# Designing a nanobody against a Collinsella PRD domain-containing protein

The target is a PRD domain-containing protein from Collinsella, possibly a single domain of it: MFSALELKSRCDAAADASEEELAEYEAVSKRYEQLALPHMDDQSDLMFSNHVFCLIRRIGSGEYVDEMPEEFFSEVSRPARDGAYDLLSNLFAAHGEEPNSTEVLMLATHLEVAMQLTK

The starting binder is a nanobody (VHH): QVQLVESGGGLVQAGDSLRLSCAASGRTFGTAIMGWFRQALGKEREFVAVINIYTDITYYTDSVKGRFTISRDNAKNTVYLQMNSLKPEDTAVYYCARTDRLIIRNLRDADEYDYWGQGTQVTVSS

In silico complex, binder last:
């Protein structure tokens, strides 16, 4: 994942990020390293880092994405979904919530690509 | 089957604004990534901007950041490209593209997209 400084310079959505939003982002970035999740190239890191920031902003506003039908969850591997769940669990818990299943799924798509590329 | 119809192209002067529309038919928005590619005469088709219409997350090519804005109206099954501060180098045929796949390896790669519009010409004179 990008550092908070790289995020602000590379991701337009993060240009006006608050100190609280950046602190939450850095906690997720540190968690990524702790979980030994897959290495991402620069473009994959950009897309993933931007997605994590946008999710932090959605959690802050309470405006989650619409619930995705259950049949789509099987398109993303269990290791990718579990990795995203574990990555996001502390973030959601800080807001008094369990990880939203559709938000986990959508972030897990990036982990799925990274896992397929390392085969 | 999805059909994509672009509109809003035209001839404008440098510094002008233009808004492109891409109307999708045959599906509701919900799982799709939609976006814009452009092709200048004698060049390869290139990535401009995409939006995940489900998450509202956007990506832009560097040359258009701060000038172009992609947005969606899911009730109308339409994606927009607001193009401000247009330059002669923005002159191209603009193509709307869509993919329904959940797993996308490279959003900037035209080969990832299953559905394409016919294109709309944008010409920016100096």
């Amino acid at each position: 994942m990008f550092s908070a400084l790289e995020l602000k310079s590379r991701c337009d959505a993060a240009a006006d990020a608050s100190e609280e939003e950046l602190a939450e982002y850095e906690a997720v970035s540190k968690r990524y390293e702790q979980l030994a999740l897959p290495h991402m190239d620069d473009q994959s890191d950009l897309m993933f880092s931007n997605h994590v920031f946008c999710l932090i902003r959605r959690i802050g506003s309470g405006e989650y994405v619409d619930e995705m039908p259950e049949e789509f969850f099987s398109e993303v591997s269990r290791p990718a979904r579990d990795g995203a769940y574990d990555l996001l669990s502390n973030l959601f818990a800080a807001h008094g919530e369990e990880p939203n299943s559709t938000e986990v799924l959508m972030l897990a798509t990036h982990l799925e690509v990274a896992m397929q590329l390392t085969k | 089957q999805v059909q994509l119809v672009e509109s809003g192209g035209g001839l404008v002067q440098a510094g002008d604004s233009l808004r492109l529309s891409c109307a999708a038919s045959g599906r509701t928005f919900g799982t799709a990534i939609m976006g814009w590619f452009r092709q200048a005469l004698g060049k390869e088709r290139e990535f401009v901007a995409v939006i995940n219409i489900y998450t509202d997350i956007t990506y832009y090519t560097d040359s258009v950041k701060g000038r172009f804005t992609i947005s969606r109206d899911n009730a109308k099954n339409t994606v927009y490209l607001q193009m401000n501060s247009l330059k002669p180098e923005d002159t191209a045929v603009y193509y709307c593209a869509r993919t329904d796949r959940l797993i996308i390896r490279n959003l900037r790669d035209a080969d990832e997209y299953d559905y394409w519009g016919q294109g709309t010409q944008v010409t920016v004179s100096s």

The site is mostly helical. At the start, the binder's CDR1 touches a target loop at M68, and CDR2 stretches from that loop to target M47, H51 and C54. CDR3 lies against target Q43, M47, M106, T109 and E112. Residues are numbered sequentially along each chain, not by an antibody scheme.

All structures and effects on binding here are computed, not measured. Each trial starts from the best design so far and is compared with it.

## CDR2 and CDR3 against the helices

In trial 1, what I57E produces is tighter predicted binding. The binder's isoleucine only packs against target H51 and C54. Glutamate keeps those contacts while hydrogen bonding to H51 and forming a salt bridge with target R58. A carboxylate plausibly suits this spot because polar and positive partners lie within reach. E57 is carried forward.

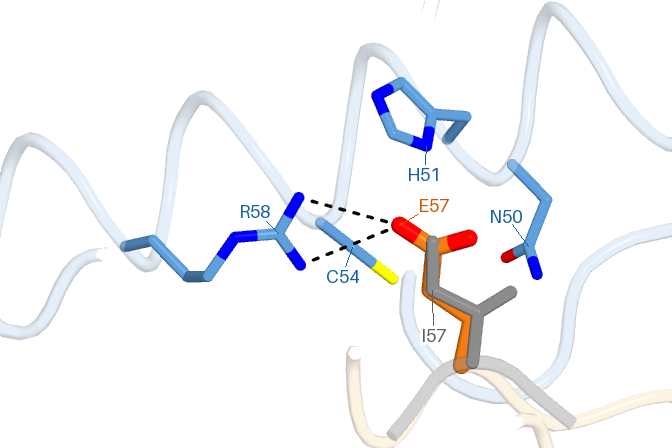
I57E beside target N50, H51, C54 and R58, with the old side chain gray, the new one orange and target residues blue. Each close-up shows one of several predicted models, with close polar atoms joined by dashes; the discussion ignores those that don't recur across predictions.

In trial 2, N106P in the binder is expected to lower affinity sharply. Asparagine rests against target Q43, whereas proline finds no lasting partner. The pose shifts, and binder Y54 loses its contact with target V65 and its hydrogen bond to the D66 backbone. Proline restricts the backbone and lacks an amide hydrogen, so it may reshape CDR3. N106 stays.

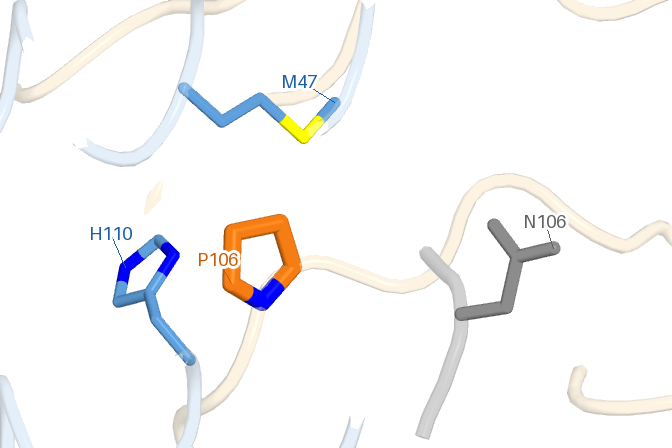
N106P near target M47 and H110, with the old binder laid onto the new pose.

Trial 3 combines E57Y, L102Y and R108Y. Were the binder to take these on, the predicted result would be a large loss of binding. The complex can no longer be placed reliably, so the new contacts are unknown. Tyrosine cannot reproduce the salt bridge from binder E57 to target R58, and may crowd the spot where binder L102 meets target F72 and T109. No single substitution can be blamed, and the set is dropped.

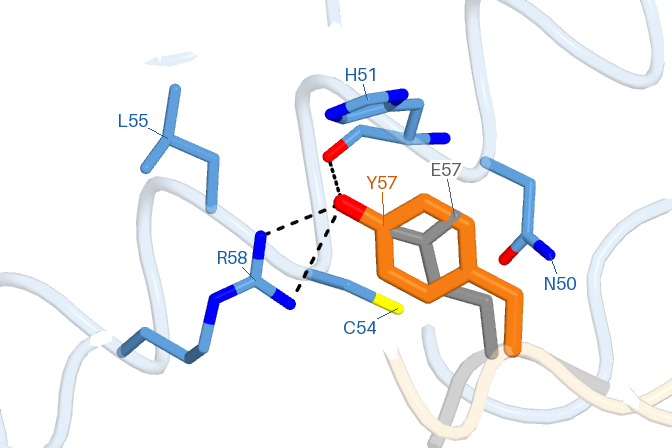
E57Y with target N50, H51, C54, L55 and R58.

In trial 4, Y59W, L102M and I104S together seem to diminish modelled affinity greatly. Binder Y59 lies against target L46, M47 and N50 and hydrogen bonds to N50, but tryptophan retains only M47. Methionine at 102 trades target T109 for M68, and serine at 104 gives up the isoleucine's contact with target M47. Poorer nonpolar cover of the helices is a likely cost, and none is kept.

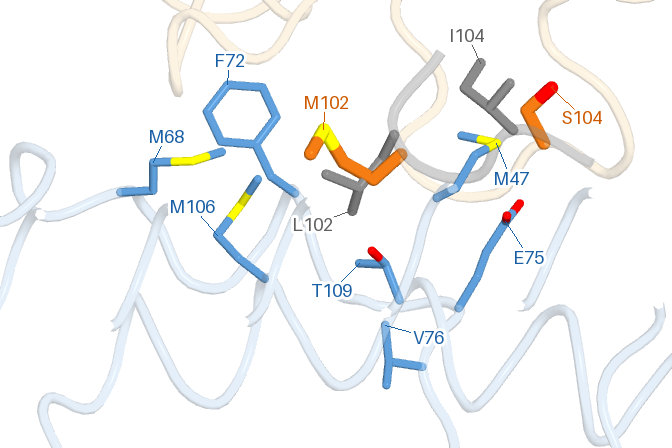
L102M and I104S among target M47, M68, F72, E75, V76, M106 and T109.

In trial 5, what I104L, N106H and R108W produce is essentially unaltered predicted binding. Tryptophan removes a positive charge near target R10 and settles against target Q43 and L46. Meanwhile, leucine at 104 leaves target M47, and histidine at 106 only grazes Q43. Gains and losses may cancel, and the best design so far stands.

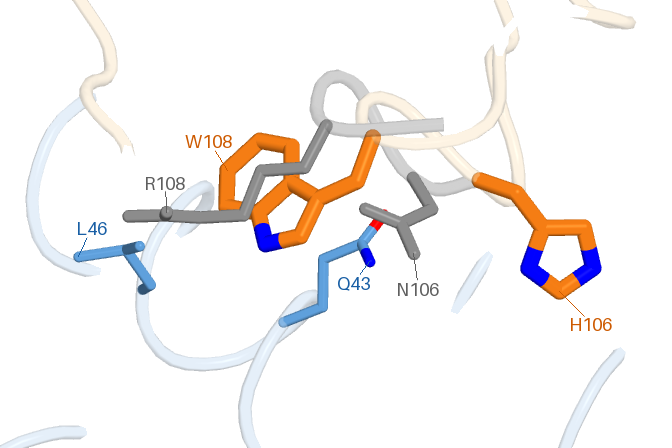
R108W and N106H beside target Q43 and L46.

## The M68 patch and the CDR3 contacts

In trial 6, T31P, Y54A and R108H in the binder are expected to raise affinity. Proline sits against target M68 and F72, where threonine only brushed M68 and M106. Alanine keeps M68 but surrenders the tyrosine's other contacts, including its hydrogen bond to the target D66 backbone. Histidine at 108 removes the like-charge pairing with target R10. Less bulk or less repulsion could explain the gain, though this trial cannot separate them. All three are carried forward.

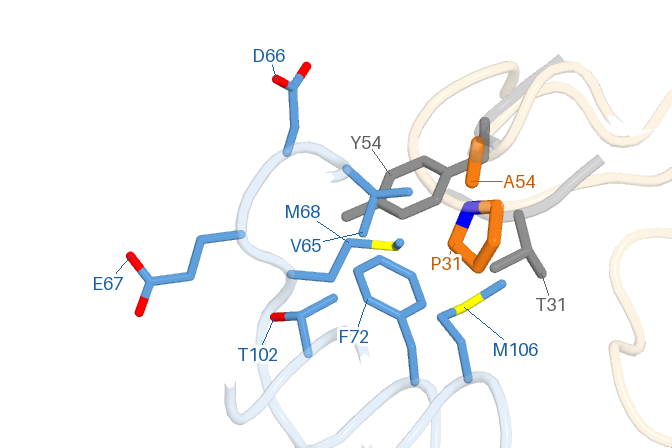
Y54A and T31P with target V65, D66, E67, M68, F72, T102 and M106.

Trial 7 brings T55V, L102Y and N106R. Were the binder to adopt them, a large loss of binding would be predicted. Valine adds contacts with target R58 and M106, tyrosine also reaches M106, and arginine exchanges target Q43 for a salt bridge with D41. Binder I103 loses target E112, but overall the contacts do not explain the drop. The substitutions are discarded.

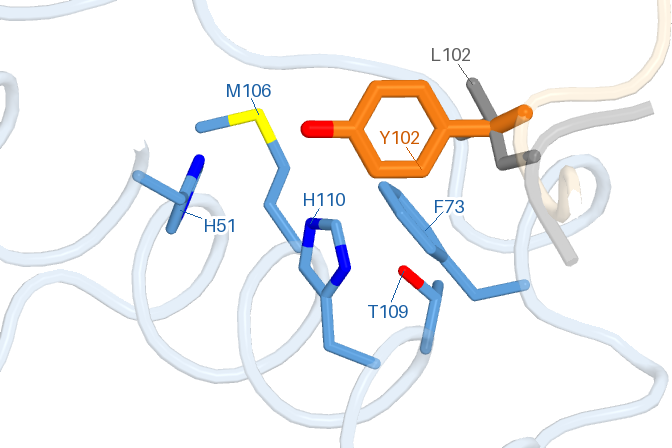
L102Y among target H51, F73, M106, T109 and H110.

In trial 8, R105I, L107Q and H108E seem to diminish computed affinity severely. Isoleucine lies against target V113, Q116 and L117, where arginine made only glancing contacts. Glutamine still meets target M47, though it is a more polar partner than leucine, and position 108 still skims target Q43. In CDR2, binder A54 loses target M68, E57 loses C54, and Y59 loses its hydrogen bond to N50. The new CDR3 contacts may come at CDR2's expense, and the set is dropped.

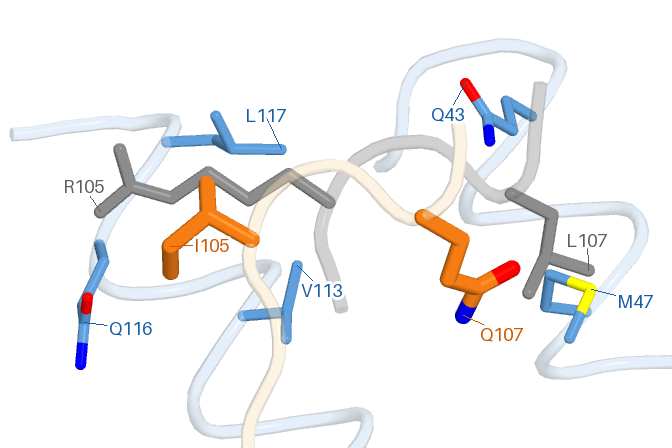
R105I and L107Q with target Q43, M47, V113, Q116 and L117.

## From N50 to the target's loop

In trial 9, what N52Y, T58Q and Y59L produce is tighter predicted binding. Leucine gives up the tyrosine's hydrogen bond to target N50 but fits against L46, M47 and N50, a partly nonpolar surface. Binder Q58 now bonds to N50 through its own backbone, while position 52 remains marginal. Binder Y60 also reaches target D12, and the backbone of binder L107 bonds to target Q43. The group may let the binder seat more closely, and all three are retained.

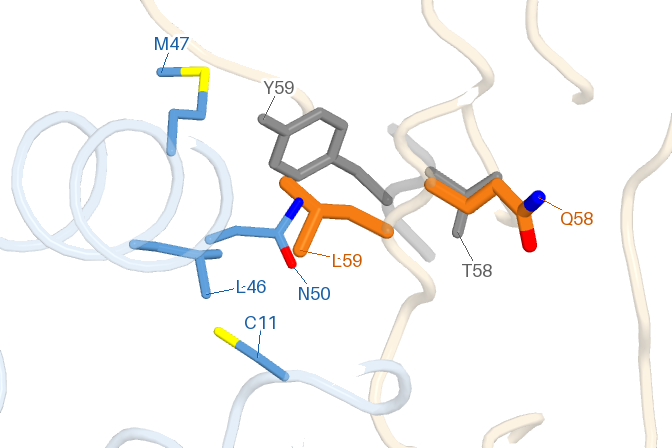
Y59L and T58Q beside target C11, L46, M47 and N50.

In trial 10, A54R in the binder is expected to lower affinity greatly. Arginine keeps target M68 and adds a hydrogen bond to the D66 backbone. Yet binder I103 loses target T109 and V113, and binder L107 loses its bond to Q43. Accommodating a long, charged side chain at the target's loop may pull CDR3 out of place. A54 stays.

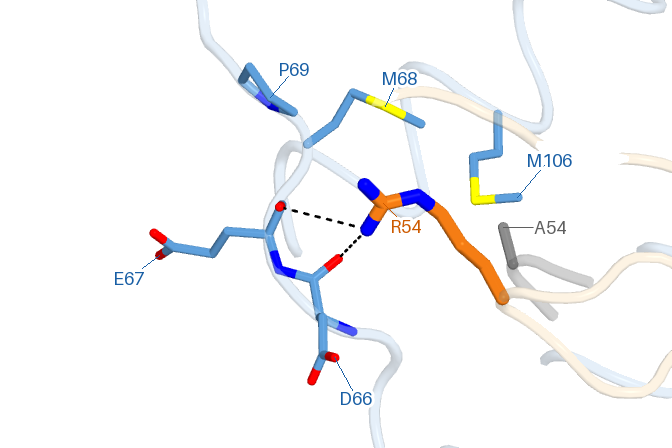
A54R with target D66, E67, M68, P69 and M106.

Trial 11 combines A54D, T55P and I103L. Were the binder to take them on, the predicted result would be a loss of binding. Aspartate leaves target M68 for V65 and bonds to the D66 backbone, but brings its negative charge close to that of D66. Proline preserves the threonine's contacts, while leucine trades target H110 for E112. Repulsion may contribute, as may the loss of binder L107's bond to target Q43. None is kept.

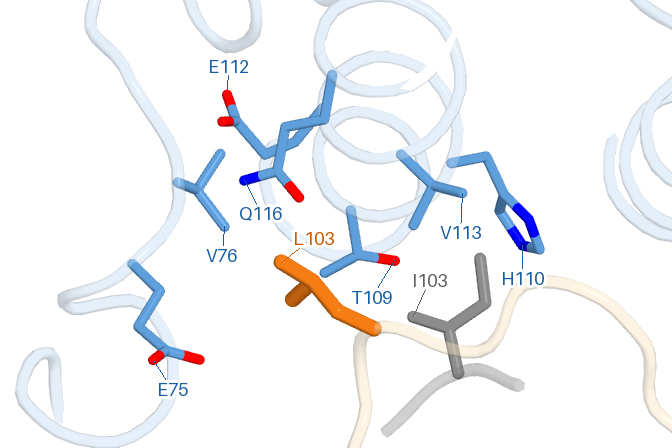
I103L among target E75, V76, T109, H110, E112, V113 and Q116.

In trial 12, the reversion P31T seems to leave predicted affinity intact. Threonine touches target M68 and F72 just as proline does. This suggests that the gain in trial 6 owes more to Y54A, R108H or both. With no advantage to the swap, P31 remains.

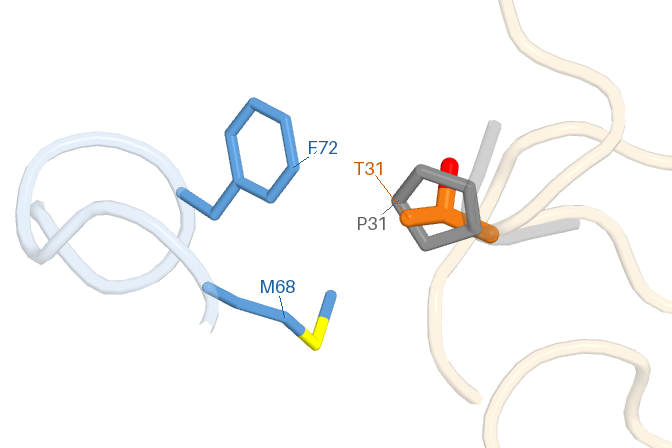
P31T beside target M68 and F72.

## Around R58 and the T109 helix

In trial 13, what the reversion E57I produces is much weaker predicted binding. Isoleucine touches target M47 and H51, but loses C54, the hydrogen bond to H51 and the salt bridge with R58. Binder T55 also comes away from target R58 and V65. Together with trial 1, this suggests that the glutamate anchors the surrounding CDR2. E57 is retained.

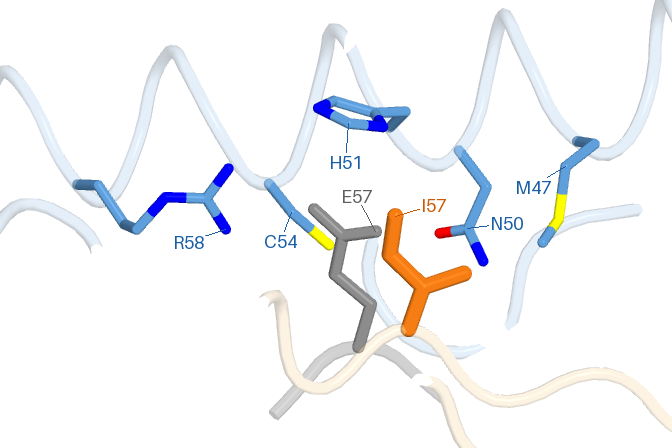
E57I with target M47, N50, H51, C54 and R58.

In trial 14, T55V, Q58V and H108R in the binder are expected to lower affinity steeply. Valine at 55 exchanges target R58 for M106, and position 58 loses its backbone bond to target N50. Arginine, like histidine, only grazes target Q43. Binder E57, though unchanged, loses its salt bridge and bonds to target H110, so neighboring substitutions may dislodge the anchor. The set is dropped.

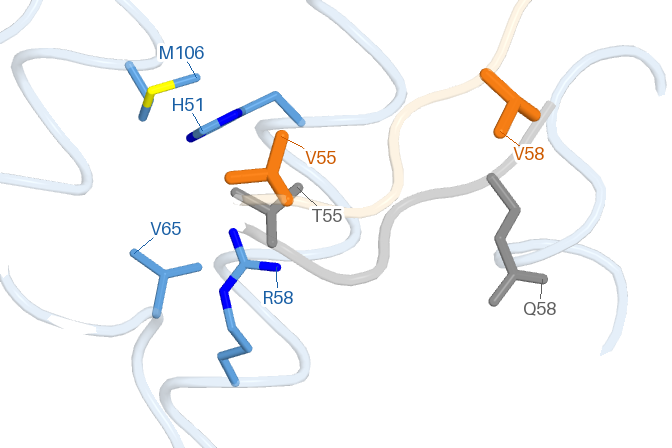
T55V and Q58V with target H51, R58, V65 and M106.

Trial 15 combines Y52L, T55V and Q58V. Were the binder to adopt these, the model predicts a large loss of binding. Leucine loses the tyrosine's faint touch on target M47, and the valines again forfeit the R58 contact and N50 bond. Binder Y60 and L107 also lose their holds on target D12 and Q43. The valines are the shared suspects, though neither is tested alone, and nothing is kept.

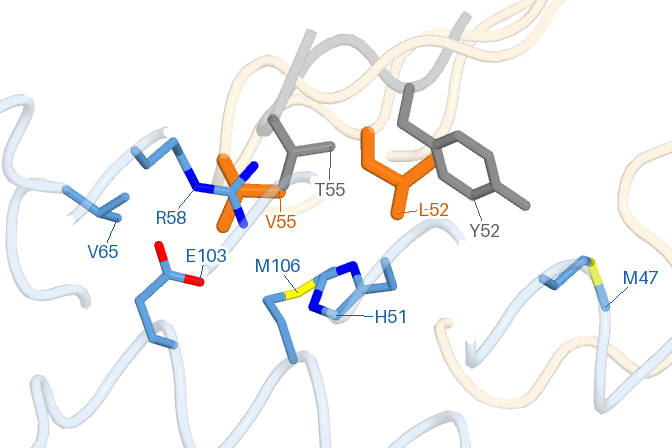
T55V and Y52L among target M47, H51, R58, V65, E103 and M106.

In trial 16, I103D seems to diminish modelled affinity. The binder's isoleucine covers target T109, H110 and V113. Aspartate loses those contacts and sits near the negative target E75, so lost packing and repulsion probably both count. I103 stays.

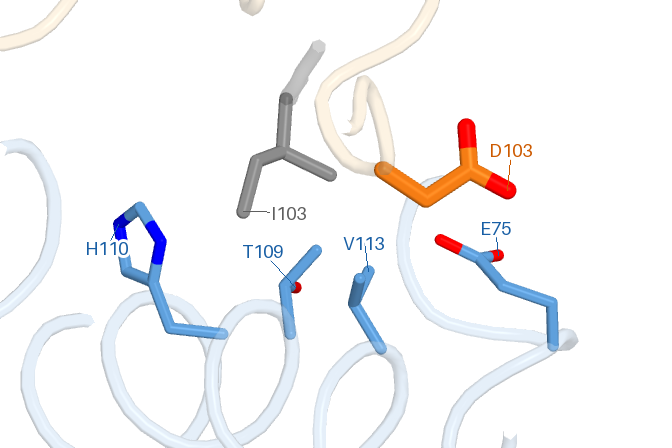
I103D with target E75, T109, H110 and V113.

## The whole interface

The best design overall comes from trial 9 and carries T31P, N52Y, Y54A, I57E, T58Q, Y59L and R108H. Its interface is modelled with confidence, and it is predicted to bind far better than the start.

Its sequence is: QVQLVESGGGLVQAGDSLRLSCAASGRTFGPAIMGWFRQALGKEREFVAVIYIATDEQLYTDSVKGRFTISRDNAKNTVYLQMNSLKPEDTAVYYCARTDRLIIRNLHDADEYDYWGQGTQVTVSS

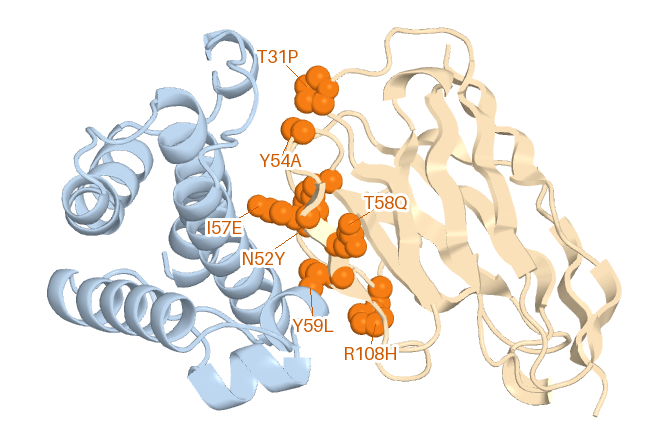
The final complex, with the target pale blue, the binder pale orange and side chains that differ from the start as orange spheres.

The predictions most clearly favor glutamate at binder position 57, facing target H51 and R58. Around it, they favor alanine at 54 against target M68, threonine at 55 against R58 and V65, and Q58 with L59 along target L46, M47 and N50, although these preferences rest largely on combined substitutions. Binder position 31 accepts either proline or threonine.

In CDR3, the favored design presents aliphatic side chains: L102 to target F72 and F73, I103 to target T109, H110 and V113, and L107 to target M47. Binder N106 and the L107 backbone hold target Q43.

The predictions argue against isoleucine at binder position 57, arginine at 54, aspartate at 103 and proline at 106. Valine at 55 or 58 and tyrosine at 102 appear only in losing combinations, so they warrant caution. Above all, the predictions favor keeping CDR2 and CDR3 seated together over adding a contact that unsettles either.